Mutational analysis of a nanobody against an archaeal DUF2283 domain-containing protein

The target was a DUF2283 domain-containing protein from Archaea: MTEDDGDGVTARYYEAGGERVLTFERDGRTAALAQNSEGYAMVTVRPDPDGDELERYYGFDMALDHAAERLGVHVADLPVPDEAADMGM

The starting nanobody, numbered sequentially along the chain, was: QVQLVESGGGLVQAGGSLRLSCAASGITFSIYTMAWYRQDPGKQRALVARIGPFGRTKYDDSVKGRFTISRDNAKNTVHLQMNSLKPEDTAVYYCNARSDFTPDEYWGQGTQVTVSS

Predicted starting complex, target first:
């Protein structure tokens, strides 16, 4: 598990259950991005790691923008761990 | 009709610089991830640099610190500034555009970069 912190946003990256998972948390608000570890897979955005899918994207940048909106920050303020930098298709 | 047109390739001596440009038309450029790929004879195209809609970049380790990707959404162009060129940078370079919202992907026809020792 990798953890980053920026502008009061905590990021965690881990792999579990066949998925790559990137979570963000700020002031009790959360967002999670998930992508299947293998194969051709879109990035899903969820309210939290176990939550229902809110939206899916082919690319990482728009998924990050969606997560930023949920946390009330700009996408540039999200601390993306190096391990997650190649998420998306 | 979507078009990606590369320019700026050519022959340069080792240690020199080139600036590649890619002009895009027929897409909503501001929402596409733009990239430069290279292709060596007999090999698959390999990512050199990528820039997302919001400016997030990624570089192949071999070019980090020497190459800079940038985009100009007003002019629908993406650029690759190639500094400190080495003979091993010799390849055909391709512009690539990929949507975050659809499976659409587009390629240019390529521009040759040749670095002499």
């Amino acid at each position: 598990m990798t953890e980053d912190d920026g502008d009061g946003v905590t990021a965690r990256y881990y792999e579990a259950g066949g998925e790559r998972v990137l979570t963000f948390e700020r002031d009790g608000r959360t967002a999670a991005l998930a992508q299947n570890s293998e194969g051709y897979a879109m990035v899903t955005v969820r309210p939290d790691p176990d939550g229902d899918e809110l939206e899916r994207y082919y690319g990482f940048d728009m998924a990050l923008d969606h997560a930023a909106e949920r946390l009330g920050v700009h996408v540039a303020d999200l601390p993306v761990p190096d391990e997650a930098a190649d998420m998306g298709m | 009709q979507v078009q990606l047109v590369e320019s700026g390739g050519g022959l340069v001596q080792a240690g020199g610089s080139l600036r590649l440009s890619c002009a895009a038309s027929g897409i909503t450029f501001s929402i596409y991830t733009m990239a430069w790929y290279r292709q060596d004879p007999g090999k698959q195209r390999a990512l050199v640099a990528r820039i997302g809609p919001f400016g997030r970049t990624k570089y192949d380790d071999s070019v980090k610190g020497r190459f800079t990707i940038s985009r100009d959404n007003a002019k629908n162009t993406v650029h690759l500034q190639m500094n400190s060129l080495k003979p091993e940078d010799t390849a055909v370079y391709y512009c690539n555009a990929r949507s975050d919202f659809t499976p659409d992907e587009y390629w240019g026809q390529g521009t040759q970069v040749t670095v002499s020792s």

All structures and binding effects described here were predicted by computation, and none was measured.

1. The first variant changed binder phenylalanine 54 to tyrosine. In CDR2, Phe54 lay against the target's helical residues Asp61, Met62, Asp65 and Val75. After this mutation, the predicted affinity was far lower, and the starting design remained the parent sequence. No reliable binding pose emerged, but the added hydroxyl may have been hard to accommodate where the ring met the target.

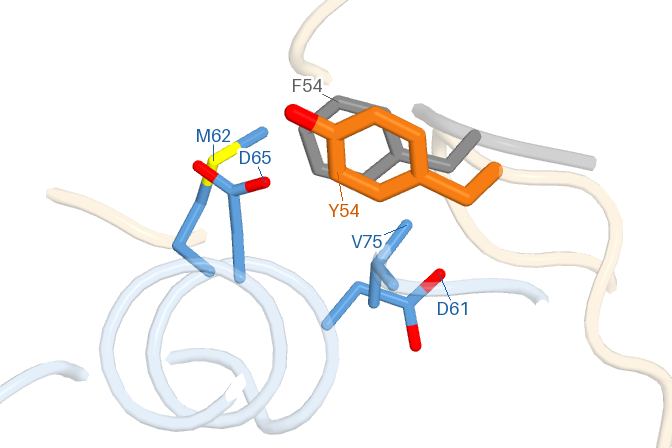
Phenylalanine 54 to tyrosine beside target Asp61, Met62, Asp65 and Val75, with the old side chain gray, the new one orange and target residues blue. The close-ups each come from a single predicted structure, whose polar contacts are dashed; only those that persist from model to model count as bonds in the text.

2. The binder was altered in CDR3 by mutating arginine 98 to serine, where the arginine had only grazed target Met89. Its modelled grip was thereby greatly loosened, and the mutation was dropped. The complex could not be placed with confidence. So faint a contact did not explain the loss, although Arg98 may have supported its own loop or complemented the acidic target.

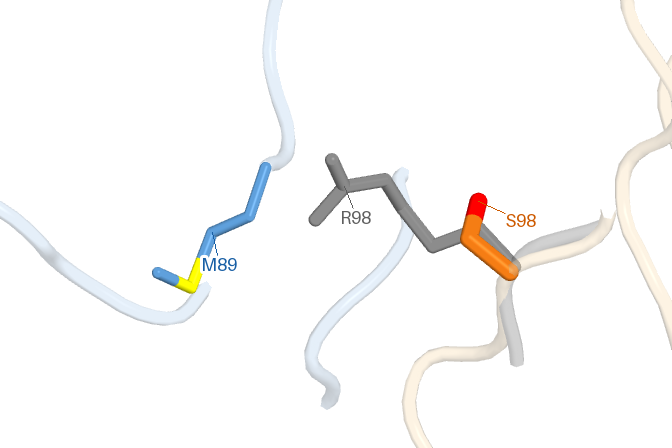
Arginine 98 to serine near target Met89, with the variant laid onto the parent's pose.

3. Two mutations came together, lysine 58 to alanine and aspartate 100 to leucine. Binder Lys58 brushed target Asp86, while Asp100 in CDR3 paired its backbone with target Tyr58 and Gly59 and hydrogen-bonded to the backbone of Asp61 and Met62. Introducing both sharply decreased the predicted affinity, and neither was kept. The binding pose became uncertain. Leucine's inability to form side-chain hydrogen bonds was a possible cause, but the two effects were not separated.

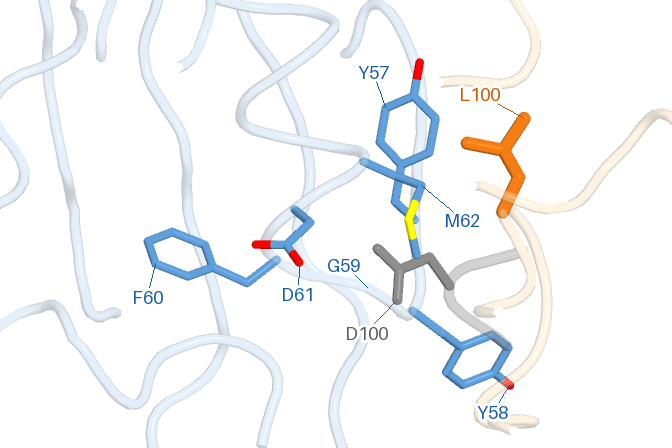
Aspartate 100 to leucine beside target residues Tyr57 through Met62.

4. This variant combined threonine 33 to aspartate in CDR1 with arginine 56 to serine in CDR2. Binder Thr33 scarcely reached target Asp61, whereas Arg56 formed a salt bridge with it, rested on Phe60 and hydrogen-bonded to the Ala85 backbone. After both mutations, the computed affinity was much lower, and the parent sequence was retained. No dependable complex was obtained. Removing a positive charge and adding a negative one near Asp61 could each have contributed.

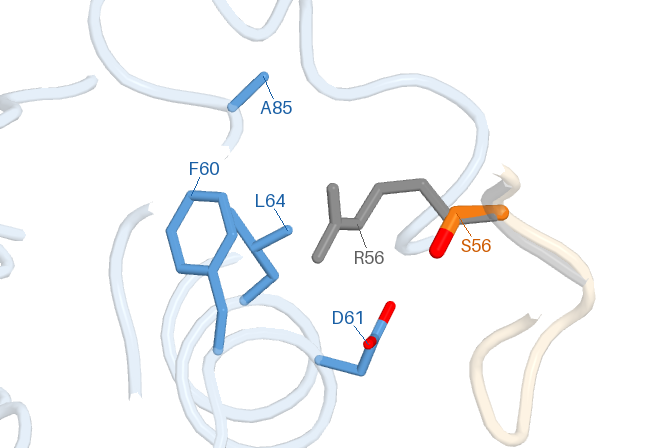
Arginine 56 to serine, laid onto the parent's pose, with target Phe60, Asp61, Leu64 and Ala85.

5. The binder was altered by mutating aspartate 100 to glutamate, at the residue bonded to the target backbone at Tyr58, Gly59, Asp61 and Met62. Its predicted grip was thereby tightened, and this variant became the parent sequence. Glu100 preserved those bonds and the packing on Gly59 and Met62, and also lay against Asp61. The extra methylene probably let the carboxylate sit better at the start of the target helix, where exposed backbone amides can welcome an acid despite the nearby charge of Asp61.

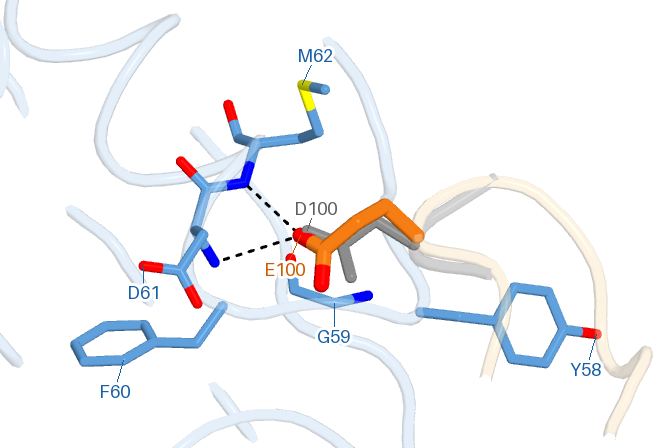
Aspartate 100 to glutamate beside target residues Tyr58 through Met62.

6. In CDR2, proline 53 to serine replaced a ring that rested on target Asp61 and Met62. Introducing it greatly decreased the modelled affinity, and proline was retained. Ser53 lost that packing, and the backbone of binder residues 53 to 55 hydrogen-bonded to Asp61 instead. Binder Arg56 reached target Val80 but gave up its salt bridge and its bond to Ala85. The loop appeared to have rearranged around Asp61 at the expense of better interactions.

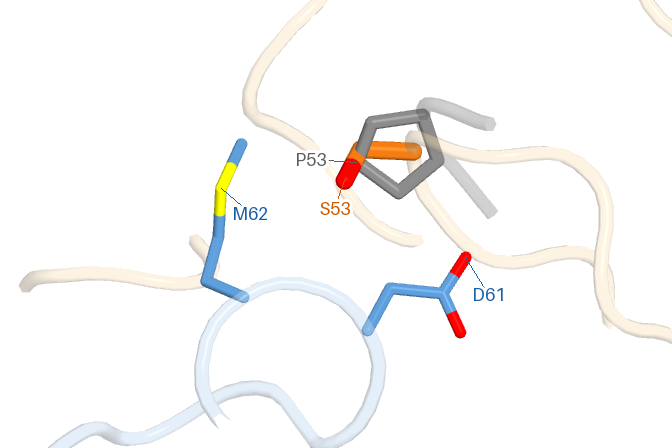
Proline 53 to serine with target Asp61 and Met62.

7. Mutating proline 53 to arginine put a long cationic side chain where the binder's compact ring had met target Asp61 and Met62. Afterwards, the expected affinity was far lower, and the parent sequence stood. The variant had no well-defined pose. Any attraction to Asp61 presumably failed to make up for proline's fit and rigidity.

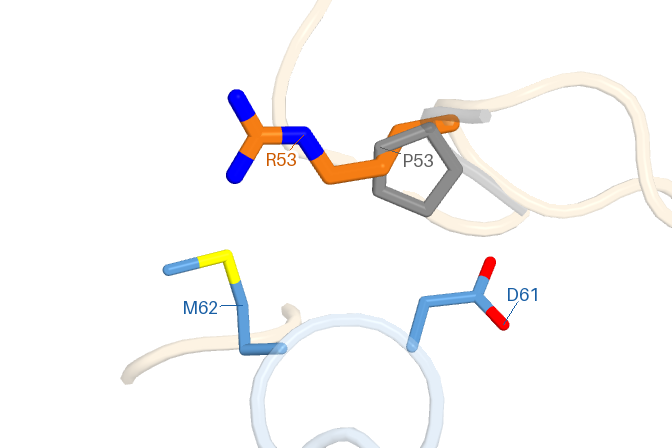
Proline 53 to arginine with target Asp61 and Met62.

8. The binder was altered by proline 53 to valine, which kept a small nonpolar residue at the contact with target Asp61 and Met62. Its computed grip was loosened, and valine was not adopted. Val53 touched Asp61 and bonded to it through the backbone, but neither it nor binder Ile31 still lay against Met62. Nonpolar character seemed to replace only part of what proline supplied.

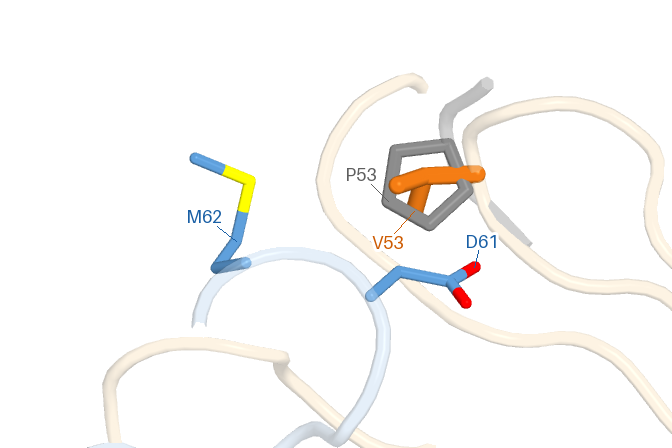
Proline 53 to valine with target Asp61 and Met62.

9. Phenylalanine 54 to threonine removed the binder ring that spanned target Asp61, Met62, Asp65 and Val75. Introducing this mutation decreased the predicted affinity, so phenylalanine stayed. Thr54 hydrogen-bonded to Asp61 and still reached Val75, but no longer met Met62 or Asp65. Binder Ile31 also left Met62, and Arg56 lost its bond to target Ala85 while gaining contact with Leu64. The new polar bonds apparently could not repay the lost packing.

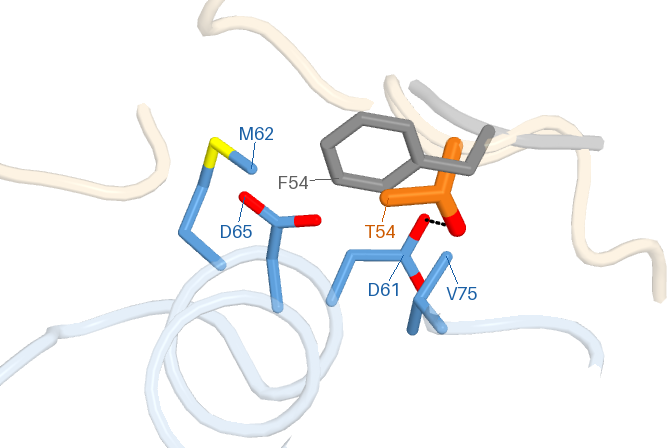
Phenylalanine 54 to threonine with target Asp61, Met62, Asp65 and Val75.

10. Threonine 102 to isoleucine changed a CDR3 residue that only skimmed target Tyr58. After this mutation, the modelled affinity was lower, and the variant was set aside. Ile102 touched Tyr58 just as lightly, so the contacts did not explain the decline.

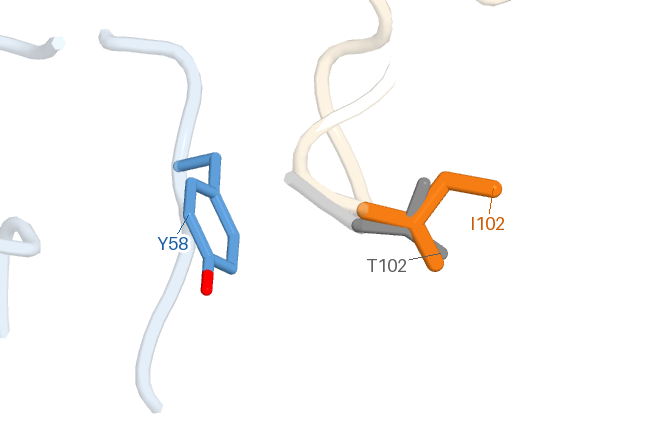
Threonine 102 to isoleucine near target Tyr58.

11. The binder was altered in CDR2 by arginine 50 to glutamine together with proline 53 to lysine. Arg50 had marginal contact with target Ala85 and Asp86, and Pro53 sat on Asp61 and Met62. The predicted grip was severely loosened, and both mutations were discarded. No convincing pose was found. The result agreed with the other replacements of Pro53, although losing the arginine's charge near Asp86 may also have mattered.

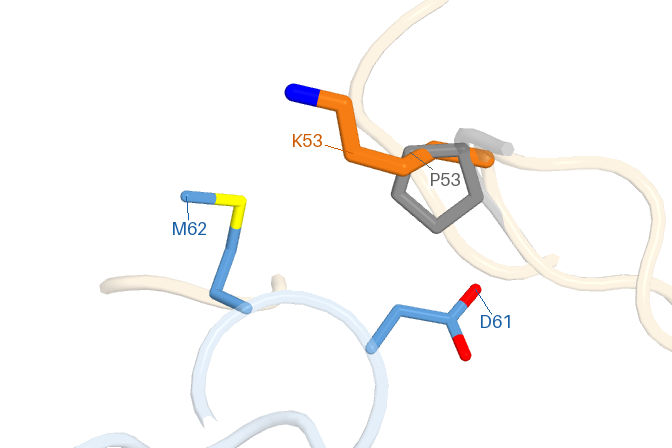
Proline 53 to lysine with target Asp61 and Met62.

12. Arginine 56 to histidine shortened the binder side chain that linked target Phe60, Asp61 and Ala85. Introducing it strongly decreased the computed affinity, and arginine was kept. His56 hydrogen-bonded to Asp61 and lay against it and Leu64. Elsewhere, binder Arg50 bonded to the target Met87 backbone, the Phe54 backbone bonded to target Asp61, and Lys58 settled on target Asp86. These gains apparently could not replace the salt bridge and reach that a shorter, mostly neutral histidine lacked.

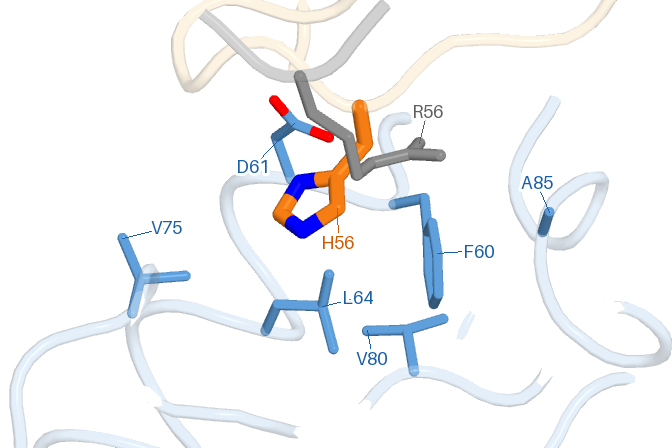
Arginine 56 to histidine with target Phe60, Asp61, Leu64, Val75, Val80 and Ala85.

13. This variant paired serine 99 to asparagine with phenylalanine 101 to leucine in CDR3. Ser99 lightly touched target Tyr58 and Gly59, and Phe101 lay against Tyr57 and Met62. After the two mutations, the predicted affinity was higher, and both entered the parent sequence. Leu101 kept the same partners, while Asn99 grazed only Tyr58. The contacts offered no clear reason for the gain, and neither mutation could be credited alone.

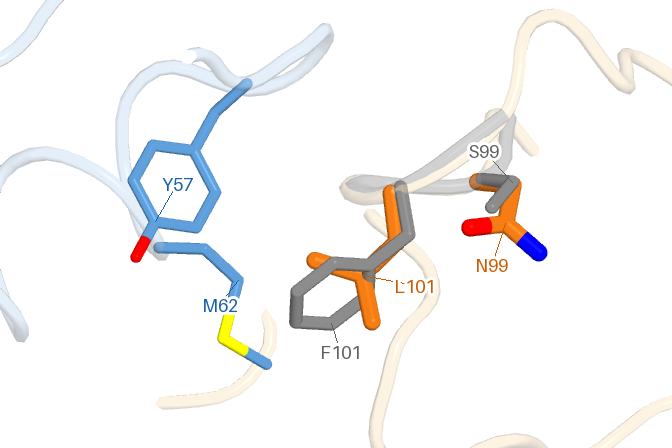
Phenylalanine 101 to leucine and serine 99 to asparagine, with target Tyr57 and Met62.

14. The binder was altered by lysine 58 to leucine, at a CDR2 position that now just reached the target's Ala85 and Asp86. Its modelled grip was thereby tightened, and the mutation was carried forward. Leu58 packed against both residues. A branched nonpolar side chain probably covered this patch better than a flexible lysine, which had formed no salt bridge with Asp86.

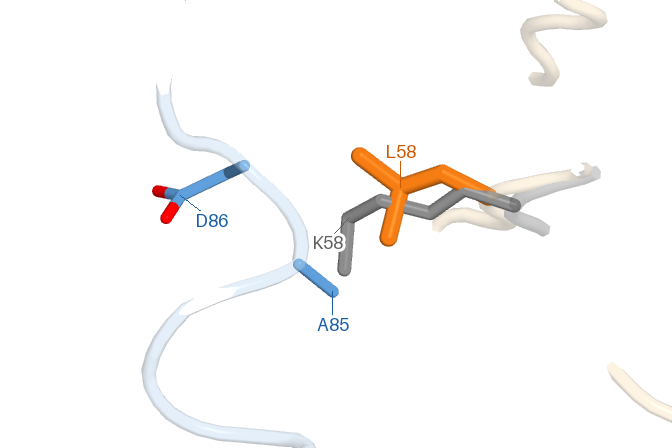
Lysine 58 to leucine with target Ala85 and Asp86.

15. Phenylalanine 54 to asparagine was combined with glutamate 100 to tyrosine. Binder Phe54 covered target Asp61, Met62, Asp65 and Val75, and Glu100 held the target backbone where a loop entered the helix. Introducing the pair greatly decreased the expected affinity, and the parent sequence was unchanged. The binder could not be positioned reliably. Loss of the aromatic packing, the carboxylate or both may have been responsible.

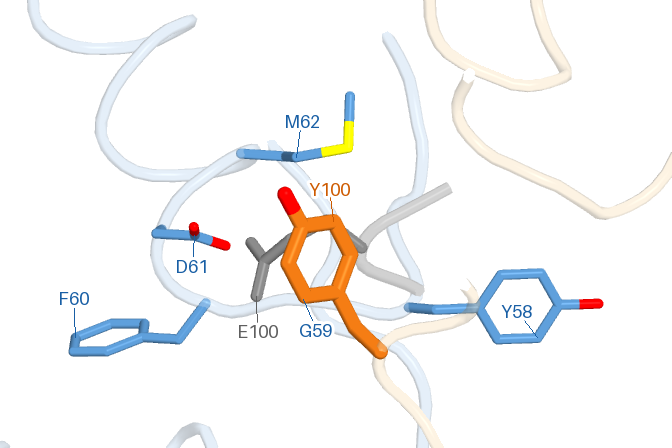
Glutamate 100 to tyrosine beside target residues Tyr58 through Met62.

16. Glutamate 100 to aspartate restored the binder's original residue where glutamate bonded to the backbone of target Tyr58, Gly59, Asp61 and Met62. After this mutation, the predicted affinity was far lower, and glutamate was retained. Asp100 lost the backbone bond to Gly59 and the packing against Asp61. As in variant 5, the longer side chain seemed to fit better, here perhaps by reaching the helix without disturbing the backbone pairing.

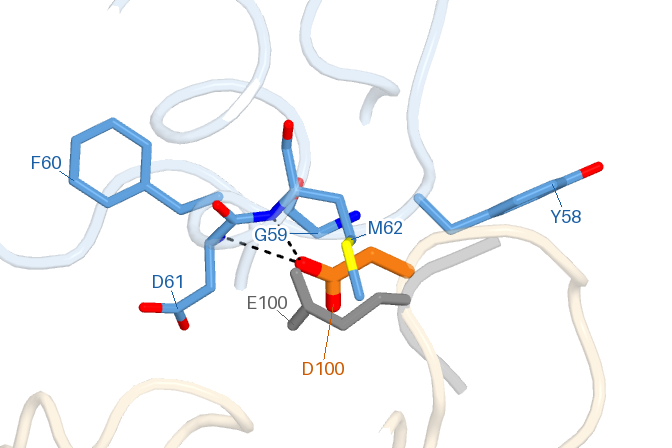
Glutamate 100 to aspartate beside target residues Tyr58 through Met62.

The best design overall was variant 14, which carried lysine 58 to leucine, serine 99 to asparagine, aspartate 100 to glutamate and phenylalanine 101 to leucine. It was predicted to bind far better than the starting nanobody, and its interface was modelled with confidence.

Its sequence was: QVQLVESGGGLVQAGGSLRLSCAASGITFSIYTMAWYRQDPGKQRALVARIGPFGRTLYDDSVKGRFTISRDNAKNTVHLQMNSLKPEDTAVYYCNARNELTPDEYWGQGTQVTVSS

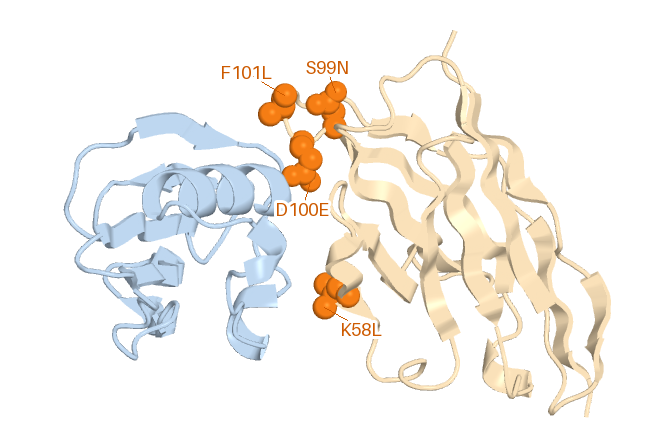
The whole final complex, with the target pale blue, the binder pale orange and side chains that differ from the start shown as orange spheres.

The predictions favored a binder that surrounded target Asp61 and Met62 with CDR2 and CDR3. In CDR3, they favored glutamate at position 100, with the length and hydrogen-bond acceptors to engage the target backbone. Nonpolar contacts accompanied it, with binder Leu101 on target Tyr57 and Met62, Pro103 on Tyr58, and Ile31 of CDR1 on Met62. Leu101 was assessed only together with Asn99. Arginine was preferred to serine at position 98, and in the final model it lay against target Met89 and bonded to its backbone.

In CDR2, the predictions favored a rigid proline at position 53, an unsubstituted phenylalanine ring at 54, arginine at 56 for the salt bridge with target Asp61, and leucine at 58 against target Ala85 and Asp86. They argued against replacing Pro53, placing polar groups at 54, shortening Arg56 or Glu100, and substituting isoleucine for Thr102. New hydrogen bonds to target Asp61 did not improve predicted binding when they came at the cost of packing on Met62 or of the salt bridge.